A nanobody interface with an ACT domain-containing protein

The target, an ACT domain-containing protein from Desulfosarcina ovata, is represented by this sequence: MTLNLKLLPDHLAVCRLPAKRAVPAWALSGTLHAIVWTTEETSIVCQAADVPEDVRAERGWRALAIDGPLDFALTGILVKIAQPLSDAGIPIFALSTFDTDYVLVKDSNLKRAINALAEAGHHVQSIP

The starting binder is this nanobody: EVQLVESGGGLVQAGGSLRLSCVASGIIVEDEIMAWYRQPPGNERDWVATIVDKNTFYADSVKGRFTVSRDNAKNTLYLQMNSLEPEDTATYYCWDALKAIWGQGTLVTVSS

Structure prediction before any mutation:
Amino acid sequence: MTLNLKLLPDHLAVCRLPAKRAVPAWALSGTLHAIVWTTEETSIVCQAADVPEDVRAERGWRALAIDGPLDFALTGILVKIAQPLSDAGIPIFALSTFDTDYVLVKDSNLKRAINALAEAGHHVQSIP
Amino acid sequence: EVQLVESGGGLVQAGGSLRLSCVASGIIVEDEIMAWYRQPPGNERDWVATIVDKNTFYADSVKGRFTVSRDNAKNTLYLQMNSLEPEDTATYYCWDALKAIWGQGTLVTVSS
């Protein structure tokens, strides 16, 4: 099954804050931002340029969005993207929304990621 | 400083062919994710094609008619456009997705 992906223009960071933290204002910009609260942490994906330097963060992420909306009855959509990246030795950070899935890869791996997805039969369009 | 300079645009009859060039300096085209976009008069820029190493991707509207390629020795990206239609009239831009750098564009006009 061929999936269509878009490379988003955002340069993202994955940030860690203590549990039960309110959403910081700096986390709210860009095409993609996400916050997940657990009993252990507040995890944030947002524009890397907006993240204060004293915040514990992994910078240098780029997002590949699977074209949606995806039917909830579909199975294995994320696996179809994650498997070729795993086979190529590329670490990912994954997010799911109501409409679709996003797979983040580091800048340094972006070219290799797109090549692995192409070899798996997937289509990638870049978004400025 | 990175520069991308497109050339090869012009006036061509419907059904004709044209090859666009994008000469790069300050980057190595082979190492980048390169793309062609086009902006029809009065409209937004639309994606046309992307090349990453040996892999190419095309918008549905141009698939089978356009071919993206590069010449690594000349550090140049190409777009071969065949079977041109009036709807292909646009300013064509090359774009480096890793650097987020645009060229200045070259105008293609397809007359009926």

On the target, the site spans a helical face bearing L110, K111, I114, N115 and A118, a strand from H123 to S126, and the loop that follows. The binder meets the helix mainly through CDR1 and CDR2, while framework residues and CDR3 lie along the strand and loop. Numbering is sequential along each chain and follows no antibody scheme.

Every structure and binding outcome here comes from computation, not experiment. Each variant carries substitutions in the binder and is compared with the parent, the best design up to that point.

1. The model predicts that D31Y with F57T greatly weakens the interface. In the parent, F57 of CDR2 rests against target I114, A118, H123 and V124, whereas D31 of CDR1 only grazes target K111. Threonine probably covers too little of the patch beneath the ring, although the tyrosine may also contribute. The variant has no reliable pose, so its new contacts are unknown, and the starting design remains the parent.

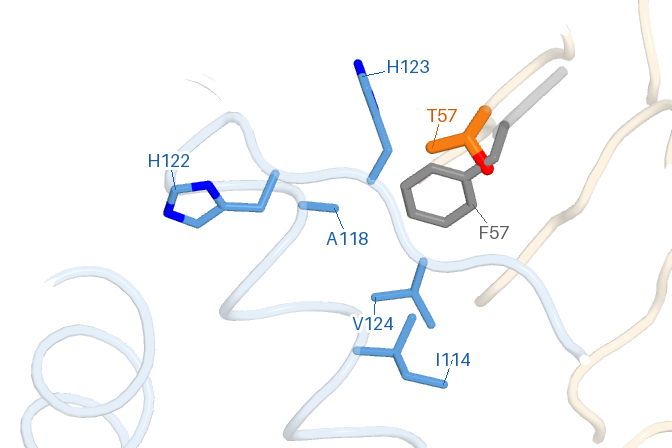
F57T is shown beside target I114, A118, H123 and V124, with the old side chain gray, the new one orange and the target's residues blue. Here and below, any dashes link polar atoms that lie close in one sampled model; a bond that most other predictions lack is treated as absent in the text.

2. Against the parent, the V29L and A97S variant ranks higher for predicted binding. In CDR3, A97 lies at the fringe of target R62 and S126, and serine adds a hydroxyl that hydrogen bonds to S126. Position 29 in CDR1 makes no lasting contact as either residue. The new bond is a plausible source of the gain, though its effect is not isolated. Both substitutions are carried forward.

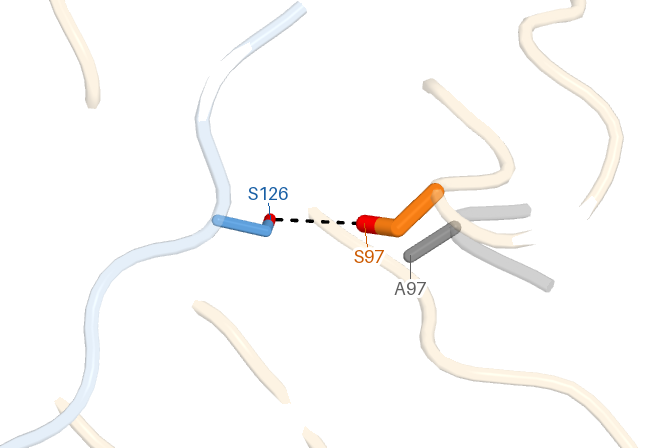
A97S is shown with target S126.

3. Combining D31N and D53P gives a large loss of predicted affinity, and the parent stands. D53 in CDR2 forms a salt bridge with target K111 and a hydrogen bond with target N115. Proline can supply neither and also constrains the backbone, while N31 removes another negative charge near K111. These changes could explain why no dependable pose emerges.

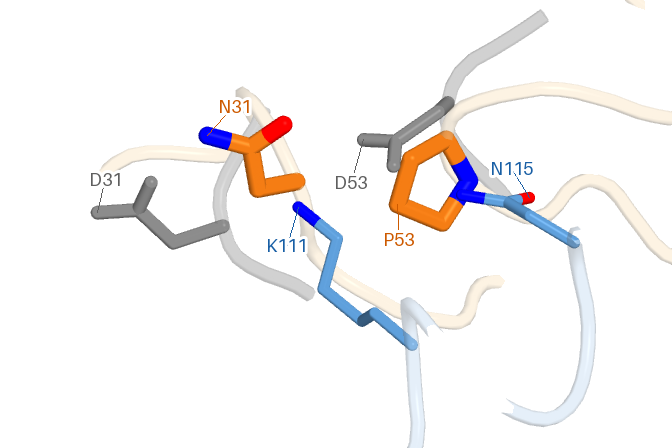
D53P and D31N are overlaid on the parent's pose near target K111 and N115.

4. In terms of predicted binding, I28T with K99R and A100D is an improvement over the parent. None of these positions, the first in CDR1 and the others in CDR3, holds a steady contact before or after. Elsewhere, binder T50 gains a hydrogen bond to target S126 while binder S97 loses its own. This exchange suggests a subtle repositioning, but the contacts do not explain the gain. The variant becomes the parent.

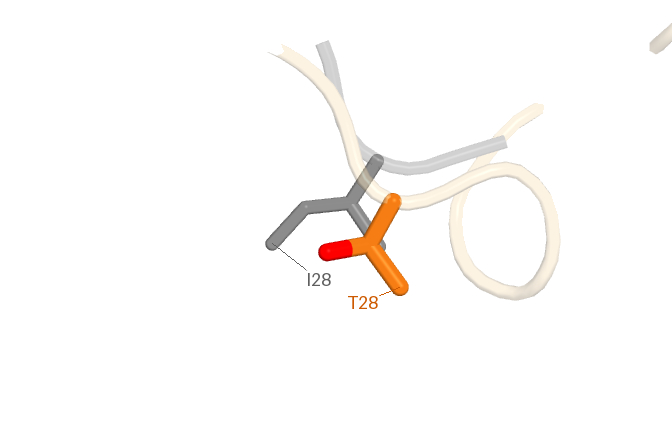
I28T is shown with no target residue near enough to be drawn.

5. F57E with S97D is expected to make the binder far less potent, so neither is kept. Glutamate puts a charge where F57 covers the largely nonpolar patch around target I114, A118 and V124, and burying it there would probably be costly. S97, now only skimming target S126, also becomes charged. The model cannot place this variant with confidence.

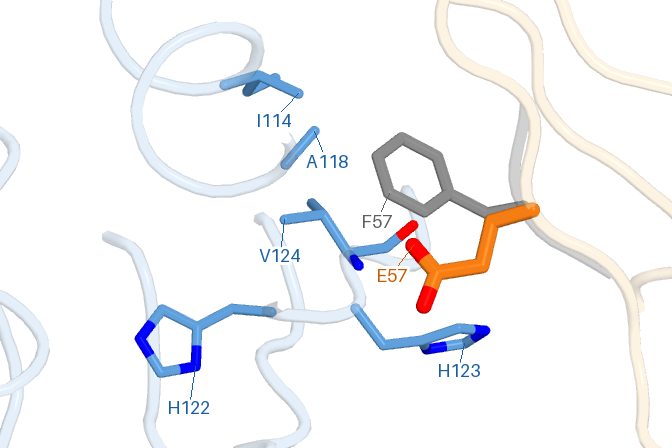
F57E is overlaid on the parent's pose beside target I114, A118, H123 and V124.

6. The D53G and Y58N variant is dropped, as it is predicted to bind much worse. Glycine removes the carboxylate that engages target K111 and N115. Y58 in CDR2 bonds to target H123 through its backbone, which asparagine could in principle still do. The loss of D53 is thus the more direct explanation, but without a trustworthy pose an effect of the missing ring cannot be excluded.

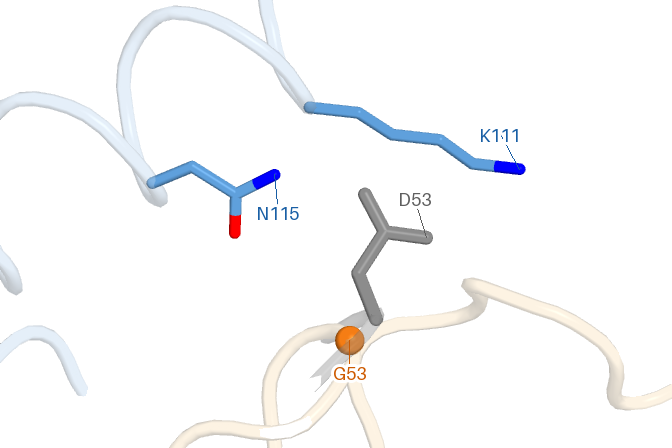
D53G is shown with target K111 and N115.

7. According to the model, V52T with S97T sharply weakens the interface, and the parent is retained. V52 in CDR2 nestles against target K111 and I114. Threonine has nearly the same shape but trades a methyl for a hydroxyl, which may suit this nonpolar contact poorly. It also adds a branch at position 97, near target S126. Although both changes are chemically modest, no convincing pose results.

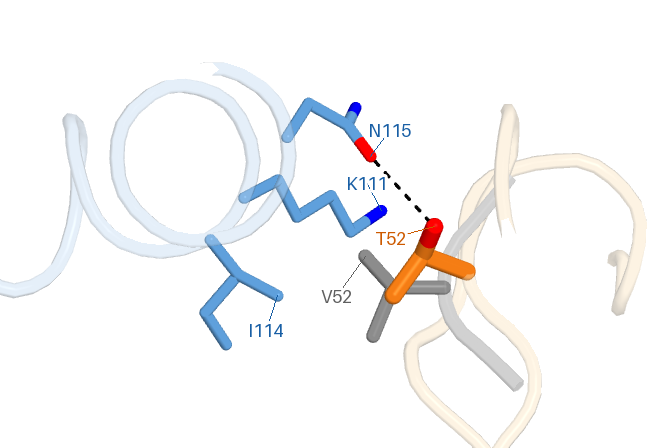
V52T is shown with target K111, I114 and N115.

8. Compared with the parent, the E30R and I33V variant ranks far lower for predicted binding and is discarded. E30 in CDR1 bonds to target K111 through its backbone, and arginine reverses the charge close to that lysine. Valine shortens I33, which leans on target L110 and K111. Repulsion and looser packing are both plausible, and the uncertain pose cannot distinguish them.

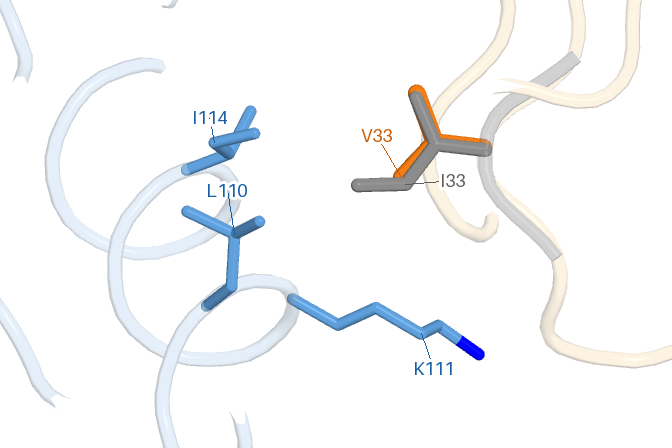
I33V is overlaid on the parent's pose near target L110, K111 and I114.

9. Together, D31Y, D53T and Y58H bring a steep fall in predicted affinity and are not adopted. Threonine can form hydrogen bonds, but it cannot reproduce the salt bridge from D53 to target K111, which suggests that polarity alone is insufficient. The variant also loses the acid at position 31 and alters the residue whose backbone meets target H123. With no secure pose, responsibility remains shared.

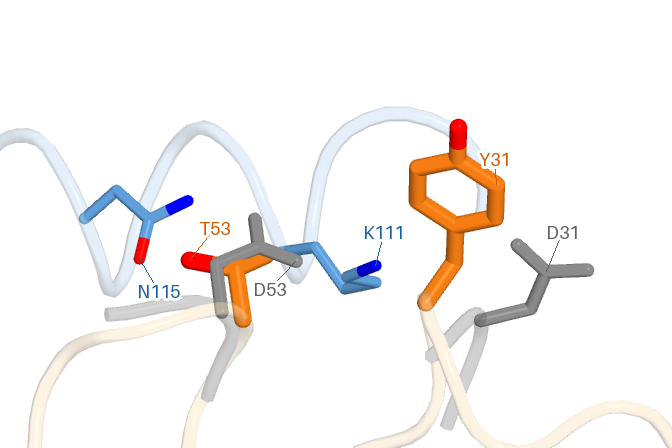
D53T and D31Y are overlaid on the parent's pose near target K111 and N115.

10. For predicted binding, D31I with I33L is a long step backward, leaving the parent in place. Leucine matches isoleucine in size but branches differently, so it may fit less well against target L110 and K111. Alternatively, D31 may contribute more through its charge than its faint contact with K111 implies. The modelled placement is too uncertain to decide.

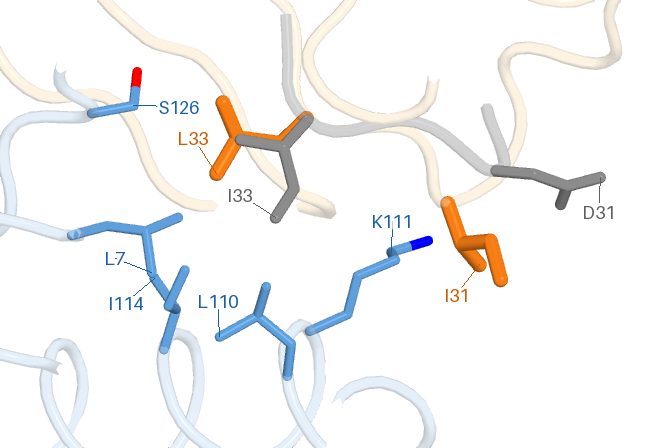
I33L and D31I are overlaid on the parent's pose with target L7, L110, K111 and I114.

11. I33F, D53S and L98F are predicted to leave the binder much less potent, and all are set aside. Rings replace I33, which contacts target L110 and K111, and L98 of CDR3, which brushes target R62 and L110. They may crowd the interface, while serine forfeits the salt bridge to K111. No well-defined pose is found. Smaller, equal-sized and larger residues at position 33 have all fared badly, though never alone.

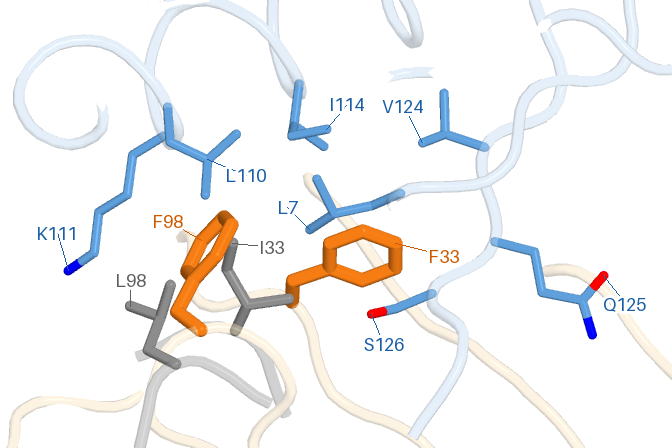
I33F and L98F are shown with target L7, L110, K111, I114 and S126.

12. The E30Q and D31S variant is rejected, with far poorer predicted binding and no credible pose. Glutamine could preserve the backbone bond from position 30 to target K111, and D31 makes only glancing contact, so direct contacts explain little. Both substitutions remove negative charge, however, which suggests that an acidic CDR1 helps attract the lysine or maintain the loop's shape.

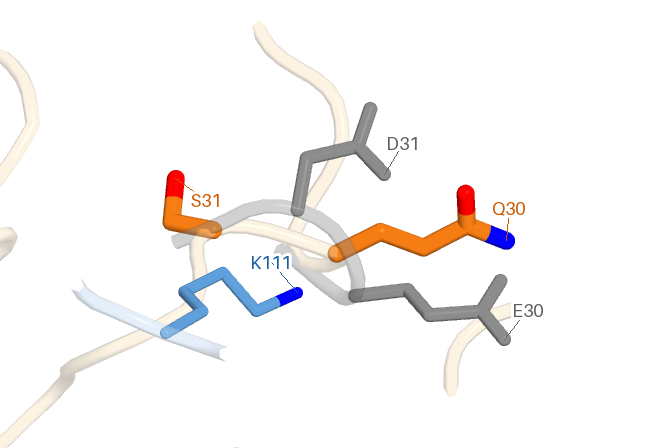
E30Q and D31S are overlaid on the parent's pose near target K111.

13. The model indicates that V52A with D53V severely weakens the interface, so the parent is unchanged. Alanine offers less surface to target K111 and I114, and valine cannot make the polar bonds of D53 to target K111 and N115. The pose becomes unreliable, consistent with these neighbors having distinct roles, nonpolar packing at 52 and charge pairing at 53.

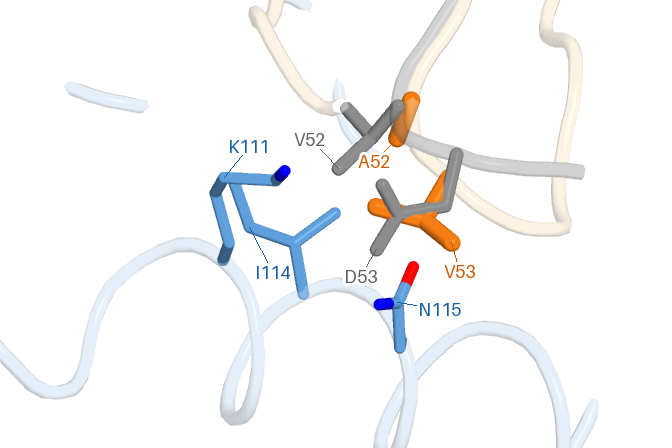
V52A and D53V are overlaid on the parent's pose beside target K111, I114 and N115.

14. Set against the parent, the N55K and F57V variant ranks much lower for predicted binding and is not retained. N55 in CDR2 hydrogen bonds to target N115 and sits against target A118, a close fit that a long, charged lysine may not reproduce. Valine keeps position 57 nonpolar but probably covers less of the patch around target I114 and V124. The model settles on no clear pose.

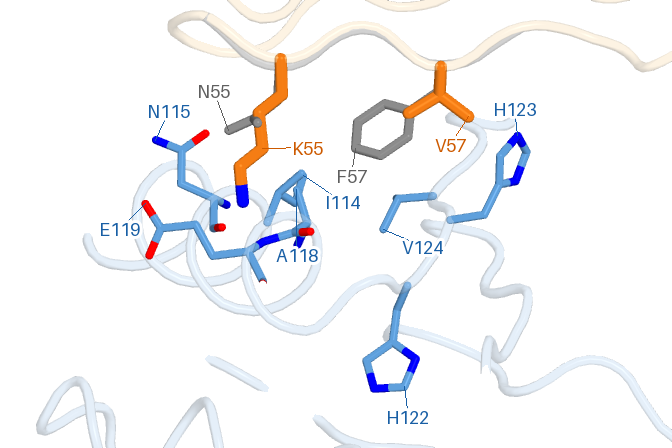
F57V and N55K are overlaid on the parent's pose near target I114, N115, A118, H123 and V124.

15. Pairing T56I with L98Q gives a gain in predicted affinity. L98 is only loosely in touch with target R62 and L110, whereas glutamine hydrogen bonds to R62, its amide being a natural partner for arginine. Binder T50 also gains a bond to the backbone of target S126. Position 56 in CDR2 has no persistent contact either way. The added bonds probably help, although neither substitution is tested alone, and both pass into the new parent.

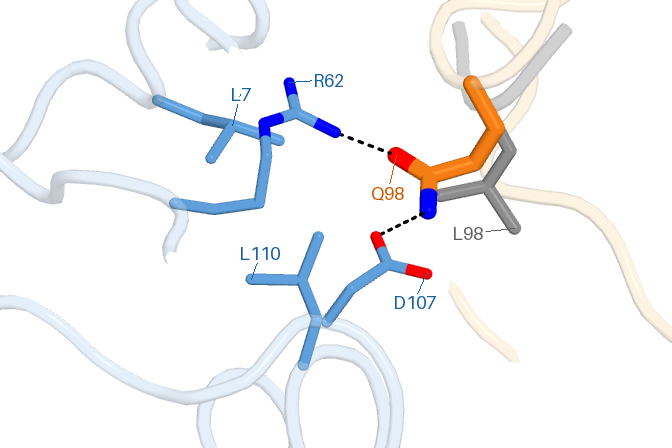
L98Q is shown with target L7, R62, D107 and L110.

16. In predicted binding, A35L with T50Y and N55Y falls far behind the parent, which is kept. A35 in CDR1 lies at the edge of target S126, and T50 in CDR2 bonds to that serine's backbone and side chain. Larger residues would probably crowd this spot, while Y55 replaces the compact amide that meets target N115 and A118. No confident placement is available to confirm a clash.

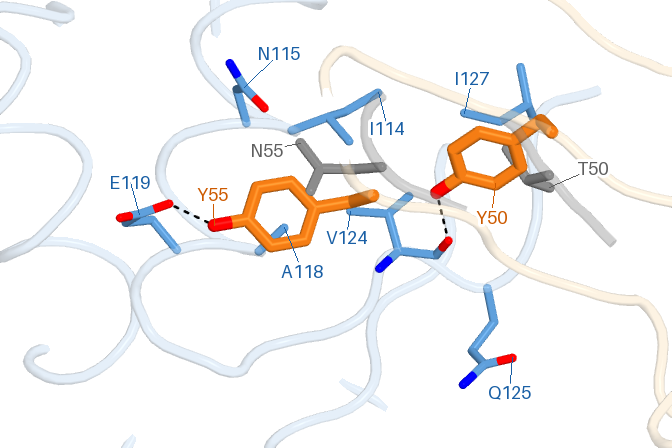
T50Y and N55Y are shown with target I114, N115, A118, V124, Q125 and I127.

17. T50Y with F57Y is expected to make the binder markedly less potent, and the variant is abandoned. Tyrosine at 50 has a hydroxyl, but probably carries it too far out to retain the bonds to target S126. At 57 it preserves the ring while adding a polar group near the patch around target I114 and V124. The pose is again doubtful, and because T50Y accompanies it, F57Y cannot be judged separately.

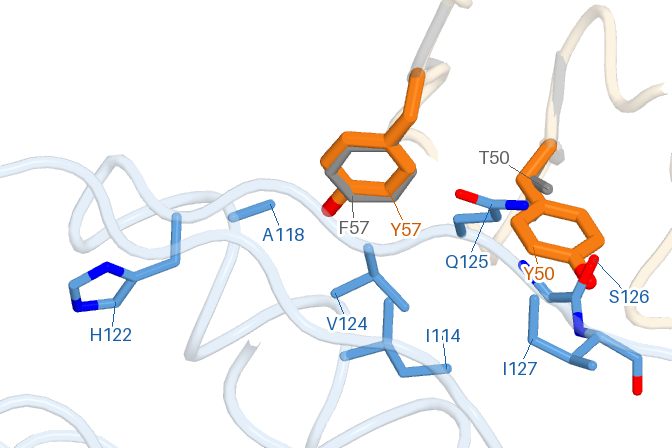
F57Y and T50Y are overlaid on the parent's pose beside target I114, A118, V124 and S126.

The best design overall is variant 15, which carries I28T, V29L, T56I, A97S, L98Q, K99R and A100D. It has a confidently modelled interface and is predicted to bind far better than the starting nanobody.

Its sequence is: EVQLVESGGGLVQAGGSLRLSCVASGITLEDEIMAWYRQPPGNERDWVATIVDKNIFYADSVKGRFTVSRDNAKNTLYLQMNSLEPEDTATYYCWDSQRDIWGQGTLVTVSS

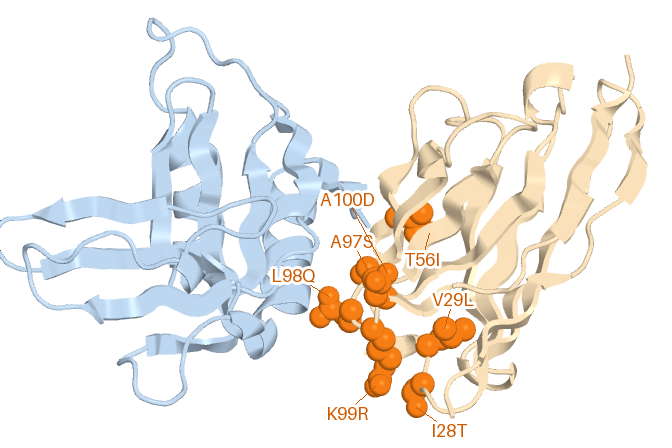
The whole final complex is shown with the target pale blue, the binder pale orange and the side chains that differ from the start as orange spheres.

Against the target's helix, the predictions favor keeping the original binder residues. These are an acid at 53 for target K111 and N115, a compact amide at 55 for target N115, and closely fitting nonpolar side chains at 33 and 52 for target L110, K111 and I114. They also favor phenylalanine at 57 over the patch between helix and strand, and the acidic pair at 30 and 31.

Along the target's strand and loop, the preferred design has a small hydroxyl residue at 50 for target S126 and a backbone bond from Y58 to target H123. Binder Y37, W47, W95 and W102 supply aromatic packing here, though none was varied. The predicted gains come from changing positions with little or no initial contact, including a glutamine at 98 that reaches target R62.

The predictions disfavor removing negative charge near target K111, reshaping the nonpolar contacts, or adding bulk beside target S126. Because every variant combines substitutions, these preferences are firmer for each region than for any single residue.